A tryptophan on one strand of a Cupin 2 conserved barrel domain-containing protein offers a broad aromatic face beside a loop of mixed polar and nonpolar residues. This is our target site, and the binder is an 81-residue helical miniprotein.

The target sequence: MTAKLTVAPGAKPFQVSGRYLASSIAFTQIPAGMRQVDWHTVPARILTVRLTGAVEYETSDGEVRHVSAGEFVLVEDTHGKGHLSRHSPDAQAVLWITLPDGLDLPPA

The starting binder: SEEEERRRLRDHLIEVFSLANLLSDEKAKVEFVKKQLRRMKKSGRELYREDIVDFVENDLKNVSEEKKKELIEFIDKLIKQ

Predicted starting complex, target first:
């Protein structure tokens, strides 16, 4: 099924992903100066949408991923060592959206 | 310093309790918090009872007083290890 939003004749449609079910959404603000959260896991699959600030995620394989405002990351490490987060210095606004099992995100 | 260690602990607790509060089931919340506290202890971190209990009492939403007491008893046992 293809969905299109058309407002007026000649208007270009904007691009829309497929629909995704979510079980909850939380609006979070990471405090200024919270520079690092040590290794932890998450309780469920969480789609994080960073509205302000930046974070580096380090995973147990040693990979480091830099995530800035406007990017979203699916965090799935409910087991194992989890990840470590290094925050930029200012307060950050982040959405946490829990997803049902089996949902795949579209390619970036 | 102890002040820096407690700041790092409180930052970690902010994240853990915020994540726990995403869950709707009070048993699941408590088990997630226990899991993270065990991990902190195993990593060699000093666990400051006053800080952790403050989070249990004030920052764990929709959890019965009975389950909060259970979690505090767990914390006391964990710290003694």
């Amino acid at each position: 099924m293809t969905a299109k939003l058309t407002v007026a004749p000649g208007a270009k449609p904007f691009q829309v992903s497929g629909r995704y079910l979510a079980s909850s959404i939380a609006f979070t603000q990471i405090p200024a100066g919270m520079r690092q959260v040590d290794w932890h896991t998450v309780p469920a699959r969480i789609l994080t949408v960073r509205l302000t600030g930046a974070v580096e995620y380090e995973t147990s394989d040693g990979e480091v991923r830099h995530v800035s405002a406007g990017e979203f990351v699916l965090v799935e490490d409910t087991h194992g060592k989890g990840h470590l987060s290094r925050h930029s210095p200012d307060a950050q606004a982040v959405l946490w959206i829990t997803l049902p099992d089996g949902l795949d995100l579209p390619p970036a | 310093s102890e002040e820096e260690e407690r700041r790092r602990l409180r930052d970690h607790l902010i994240e853990v309790f915020s994540l726990a509060n995403l869950l709707s089931d009070e048993k699941a919340k408590v088990e997630f918090v226990k899991k993270q506290l065990r991990r902190m202890k195993k990593s060699g971190r000093e666990l400051y009872r006053e800080d952790i209990v403050d989070f249990v009492e004030n920052d764990l939403k929709n959890v019965s007083e009975e389950k909060k007491k259970e979690l505090i008893e767990f914390i006391d046992k964990l710290i003694k290890q």

The binder's first helix runs from target Met34 past that tryptophan, Trp96, while its second helix lies against the target loop around Thr41. Every structure and outcome here comes from computation, with nothing measured at the bench. Each candidate makes one or two swaps in the parent sequence, meaning the best design so far, and is compared with it.

What happens with L19R in the first helix and L23Y in the loop after it? The candidate scores far below the parent sequence. Binder Leu19 had rested against target Val42, Pro43 and Trp96, and Leu23 against Pro43. The variant cannot be placed reliably, so its contacts are unknown. Added charge or bulk may suit this nonpolar patch poorly.

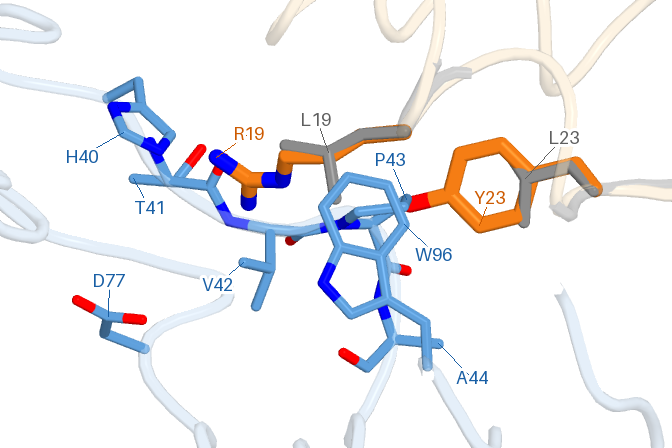
L19R and L23Y laid onto the earlier pose, with old side chains gray, new ones orange, and target residues including Val42, Pro43 and Trp96 blue. Here and below, any dashes link polar atoms that lie close in one sampled model; the text counts only contacts that most of the models share.

How about D11W, in the first helix? This swap is predicted to stabilize the complex, and it enters the parent sequence. Binder Asp11 touched only target Met34, whereas tryptophan extends along Met34, Arg35 and Gln36. Its large, flat ring probably covers loop surface that a short, charged side chain leaves exposed.

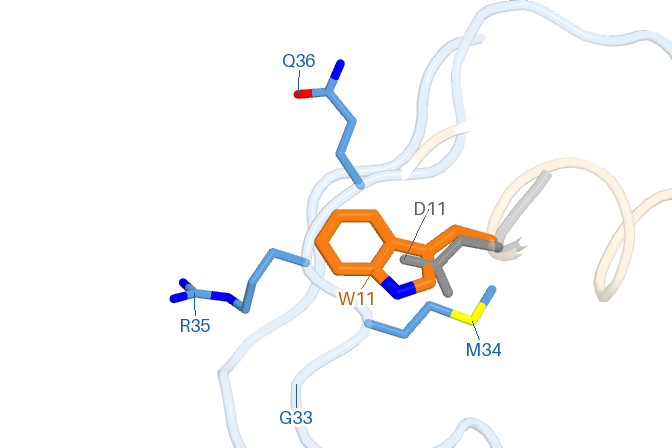
D11W beside target Gly33, Met34, Arg35 and Gln36.

What would you expect from F32R in the second helix, with R45H in a binder loop? Together they score far below the parent sequence. Arg32 keeps the phenylalanine's contact with target Val42 and Pro43 and adds hydrogen bonding to Thr41, but His45 only grazes target Asp38, where Arg45 made a salt bridge. Binder Arg8 also loses its salt bridge to Asp38, Trp11 its contact with Arg35, and His12 its hydrogen bond to the Trp39 backbone. The new bonding apparently cannot repay these losses, though either swap could be responsible.

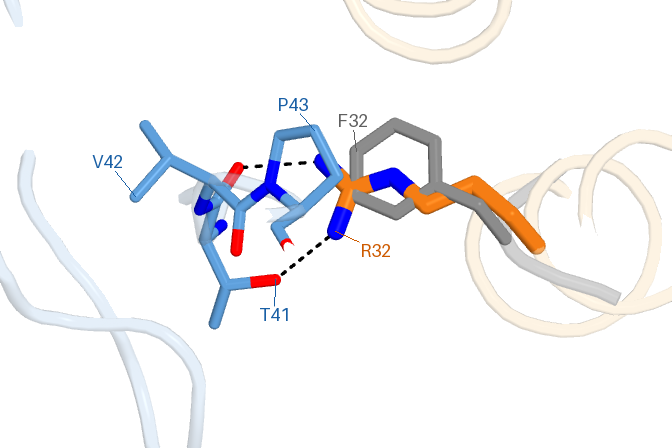
F32R with target Thr41, Val42 and Pro43.

And if we try W11T? Threonine is predicted to destabilize the complex, so tryptophan stays. The smaller side chain still meets target Met34 but no longer reaches Arg35 or Gln36, which supports the idea that coverage of this loop matters.

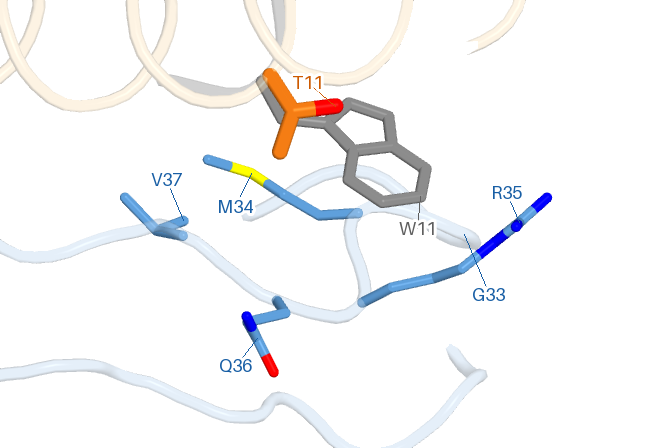
W11T along the target loop from Gly33 to Val37.

Where do R8Y and W11Q, both in the first helix, leave us? The score falls far below that of the parent sequence. Binder Tyr8 finds no lasting partner, whereas arginine paired with target Asp38. Gln11 touches target Met34 and hydrogen-bonds to the Gly33 backbone, but gives up Arg35 and Gln36. Lost ring packing plausibly contributes, although the two swaps cannot be separated.

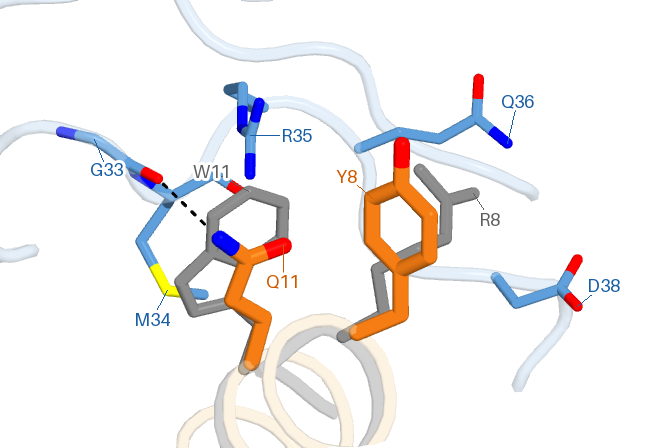
W11Q and R8Y near target Gly33, Met34, Arg35, Gln36 and Asp38.

What does K35I do in the second helix? The score is essentially unchanged, and the swap is not kept. Binder Lys35 donated a hydrogen bond to the backbone of target Thr78, while isoleucine makes no persistent contact. That bond seems to be worth little, perhaps because water can serve both partners about as well.

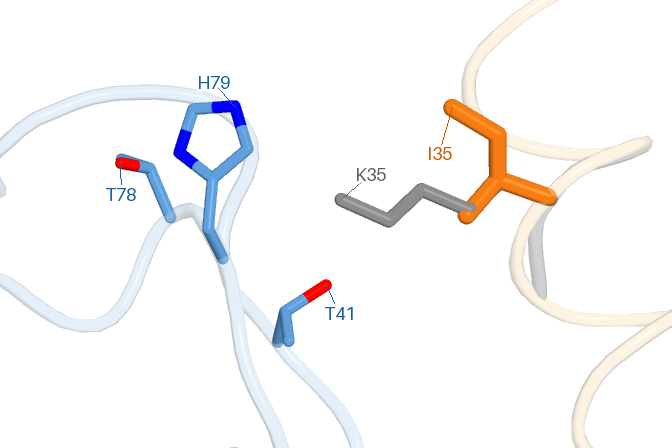
K35I near target Thr41, Thr78 and His79.

Next door, what follows from Q36N, which shortens a side chain by one carbon? It scores below the parent sequence. Like the binder's glutamine, asparagine hydrogen-bonds to both the backbone and the side chain of target Thr41. Elsewhere, binder Arg39 loses its bond to the target Lys81 backbone, and Arg45 gains packing against Asp38. The shorter reach may strain the fit, but the contacts do not clearly explain the result.

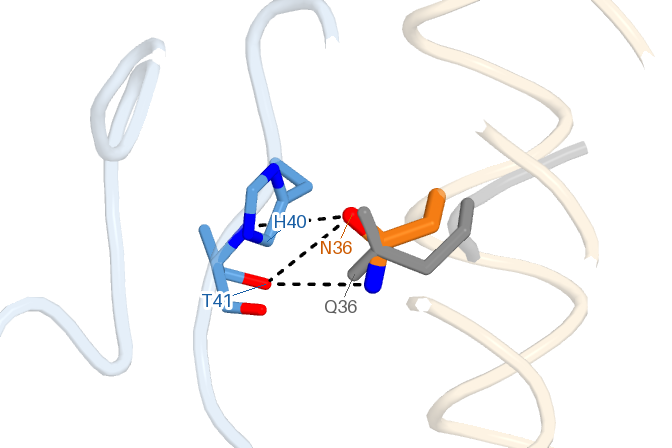
Q36N beside target His40 and Thr41.

How does a swap in each helix, H12N with F32Y, turn out? The pair scores above the parent sequence, and both are carried forward. Binder Asn12 stays against target Val37 and Asp38, trading histidine's hydrogen bond to the Trp39 backbone for bonds to the backbone and side chain of Asp38. Tyr32 keeps a ring on target Val42 and Pro43 and adds a hydrogen bond to the Thr41 backbone, something phenylalanine's side chain cannot offer. Adding polar bonds while preserving packing may explain the gain, which comes even though binder Arg8 loses its salt bridge and Leu19 its contact with Val42.

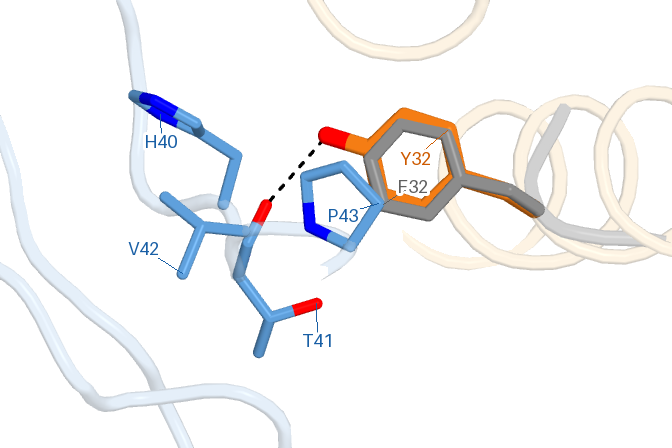
F32Y against target His40, Thr41, Val42 and Pro43.

Suppose we make L22E in the first helix, along with the reversal Y32F? This is predicted to destabilize the complex greatly. Binder Leu22 lay on target Ile46, Trp96 and Thr98. Glutamate still touches Ile46 and Trp96 and hydrogen-bonds to Ser24 and Thr98, but stripping water from a charge in such nonpolar company is probably costly. Meanwhile Phe32 gives up the Thr41 bond, binder Trp11 loses a contact with target Gly33, and Leu19 regains Val42.

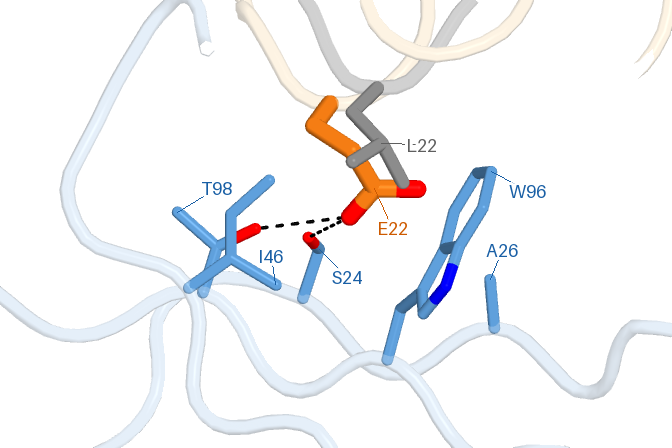
L22E among target Ser24, Ala26, Ile46, Trp96 and Thr98.

What about combining W11G and Q36N? The candidate scores far below the parent sequence. Without a side chain, binder position 11 merely brushes target Met34 instead of covering Gly33 through Gln36. Binder Asn36 now loses the Thr41 bonding and hardly reaches His40 or Thr41. Binder Ile14 also leaves Met34, and Arg39 loses its bond to Lys81. Glycine may loosen the helix as well.

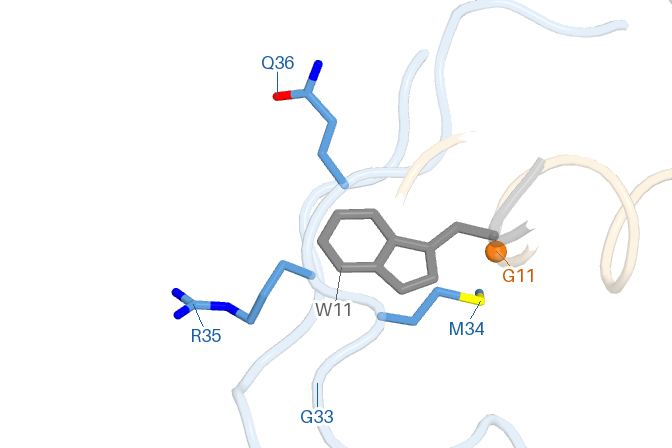
W11G facing target Gly33, Met34, Arg35 and Gln36.

Which way do L23V and Q36R move things? They are predicted to destabilize the complex. Valine touches target Pro43 just as leucine did. Binder Arg36, however, leans on target His40 in place of glutamine's bonding to Thr41, and binder Glu15 loses its own contact with His40. Those changes make position 36 the likelier cause.

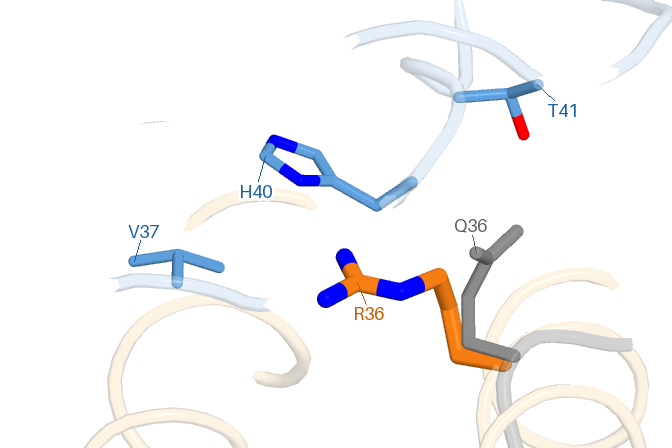
Q36R near target Val37, His40 and Thr41.

How do two glutamines, L22Q and Y32Q, fare? They score below the parent sequence. Binder Gln22 holds on to target Trp96 but lets go of Ile46 and Thr98. Gln32 keeps Pro43 but loses Val42 and the Thr41 bond, although binder Leu19 picks up Val42 again. Flexible polar chains seem to cover these surfaces less well than leucine and an aromatic ring.

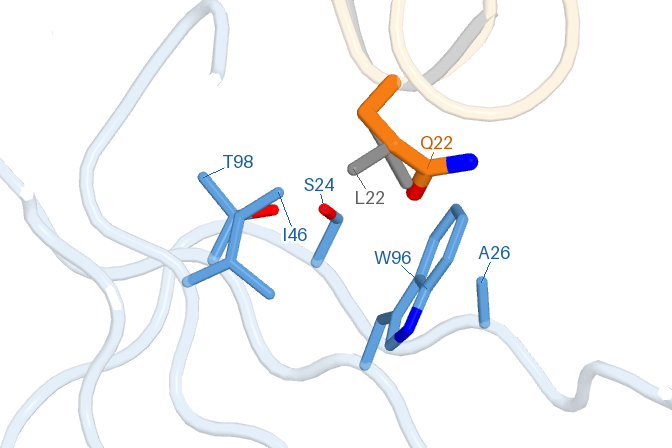
L22Q with target Ser24, Ala26, Ile46, Trp96 and Thr98.

What is your guess for L19Q and N21A, in the first helix? The candidate scores about level with the parent sequence, which stays as it is. Binder Gln19 lies against target Pro43 and Trp96 as leucine did, and position 21 has no regular partner with either side chain. Position 19 appears to tolerate a neutral polar residue that preserves its contacts.

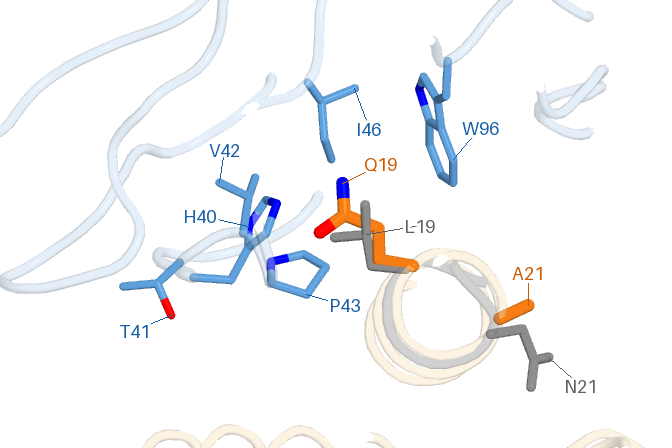
L19Q and N21A, with target residues including Val42, Pro43 and Trp96.

What if I14K and S18E put opposite charges on that helix? The prediction is a less stable complex. Lys14 abandons the contact that binder Ile14 made with target Met34, and Glu18 sits against Trp96 as serine did. Binder Trp11 also loses Arg35, and Leu22 loses Thr98. Reduced nonpolar packing and a charge beside the aromatic ring are both plausible costs.

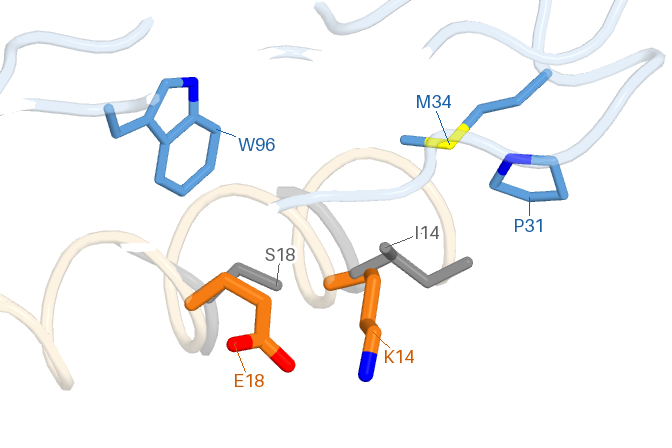
S18E and I14K near target Pro31, Met34 and Trp96.

On the same helix, what comes of shrinking one residue and enlarging another, with E15A and L19F? This pair scores below the parent sequence. Binder Phe19 adds target His40, Val42 and Ile46 to leucine's Pro43 and Trp96. Ala15 keeps only Val37, where glutamate also reached His40 and Trp96. Binder Trp11 slips off Gly33 and Leu22 off Thr98, so richer contact at one position may come at the expense of the wider fit.

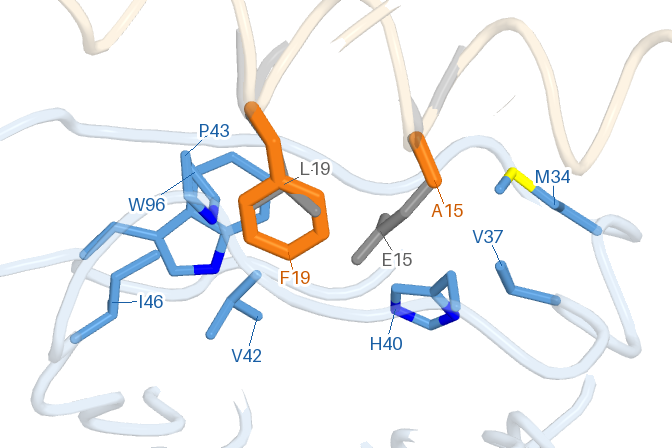
L19F and E15A among target Val37, His40, Val42, Pro43, Ile46 and Trp96.

How about S18A in the first helix, with R39S in the second? These swaps are predicted to stabilize the complex, and both join the parent sequence. Binder Ala18 rests on target Trp96, as serine did. Ser39 has no lasting contact, giving up arginine's packing on target Lys81 and its bonds to the Gly80 and Lys81 backbone, while binder Trp11 loses Gly33. The contacts alone do not explain the gain. Alanine favors helices and may better suit an aromatic face, but neither swap is tested alone.

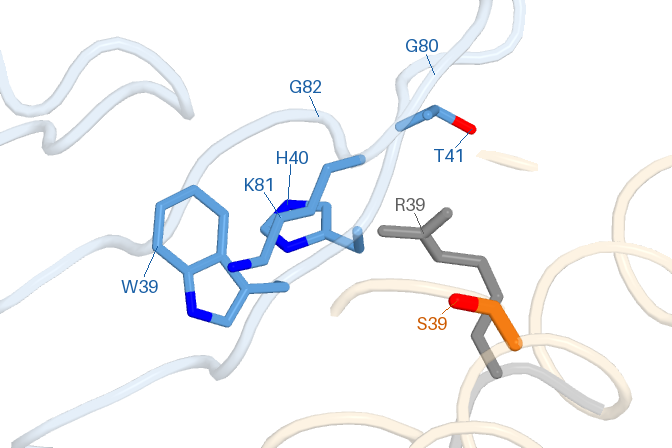
R39S near target Trp39, His40, Thr41, Gly80, Lys81 and Gly82.

What does L23V do by itself? It makes no appreciable difference to the score, and leucine stays. Either binder residue touches target Pro43, which strengthens the inference that Q36R caused the drop when the two swaps came together.

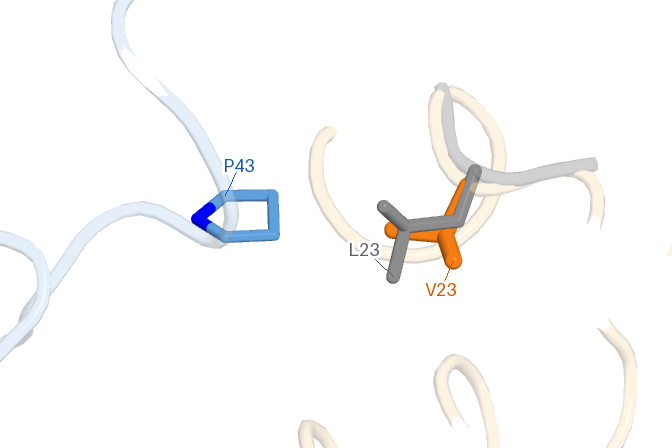
L23V beside target Pro43.

The best design overall carries D11W, H12N, S18A, F32Y and R39S. It scores far above the starting binder, and its interface is predicted with confidence.

Its sequence: SEEEERRRLRWNLIEVFALANLLSDEKAKVEYVKKQLRSMKKSGRELYREDIVDFVENDLKNVSEEKKKELIEFIDKLIKQ

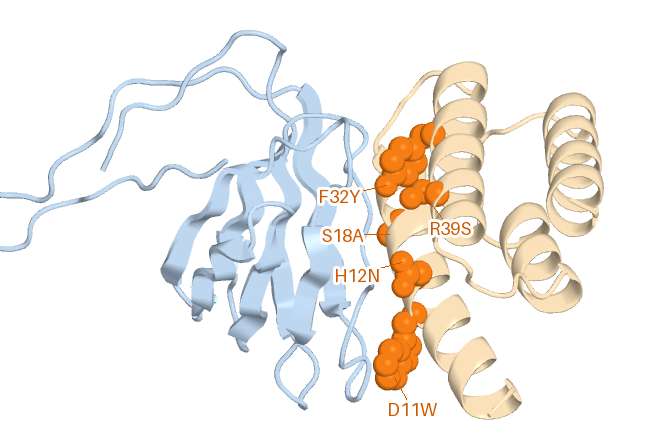
The whole final complex, with the target pale blue, the binder pale orange, and side chains that differ from the start as orange spheres.

So what does this target want from a binder? The predictions favor a large aromatic at binder position 11, spread over target Met34, Arg35 and Gln36, and glutamine at binder position 36, bonded to Thr41. Single swaps support both choices. Paired swaps suggest, less firmly, asparagine at 12 for hydrogen bonding to target Asp38, and tyrosine at 32 to cover Val42 and Pro43 while bonding to Thr41.

Around target Trp96, the favored binder has a small Ala18, a nonpolar Leu22 and the long side chain of Glu15. It also keeps Ile14 on target Met34 and Arg45 paired with Asp38. There is some latitude at binder positions 19, 21, 23 and 35, and Arg39 appears dispensable. The predictions argue against shrinking position 11, replacing the binder's Gln36 with asparagine or arginine and, more tentatively, introducing charges at 14, 18, 19 or 22, even when a new hydrogen bond comes with one.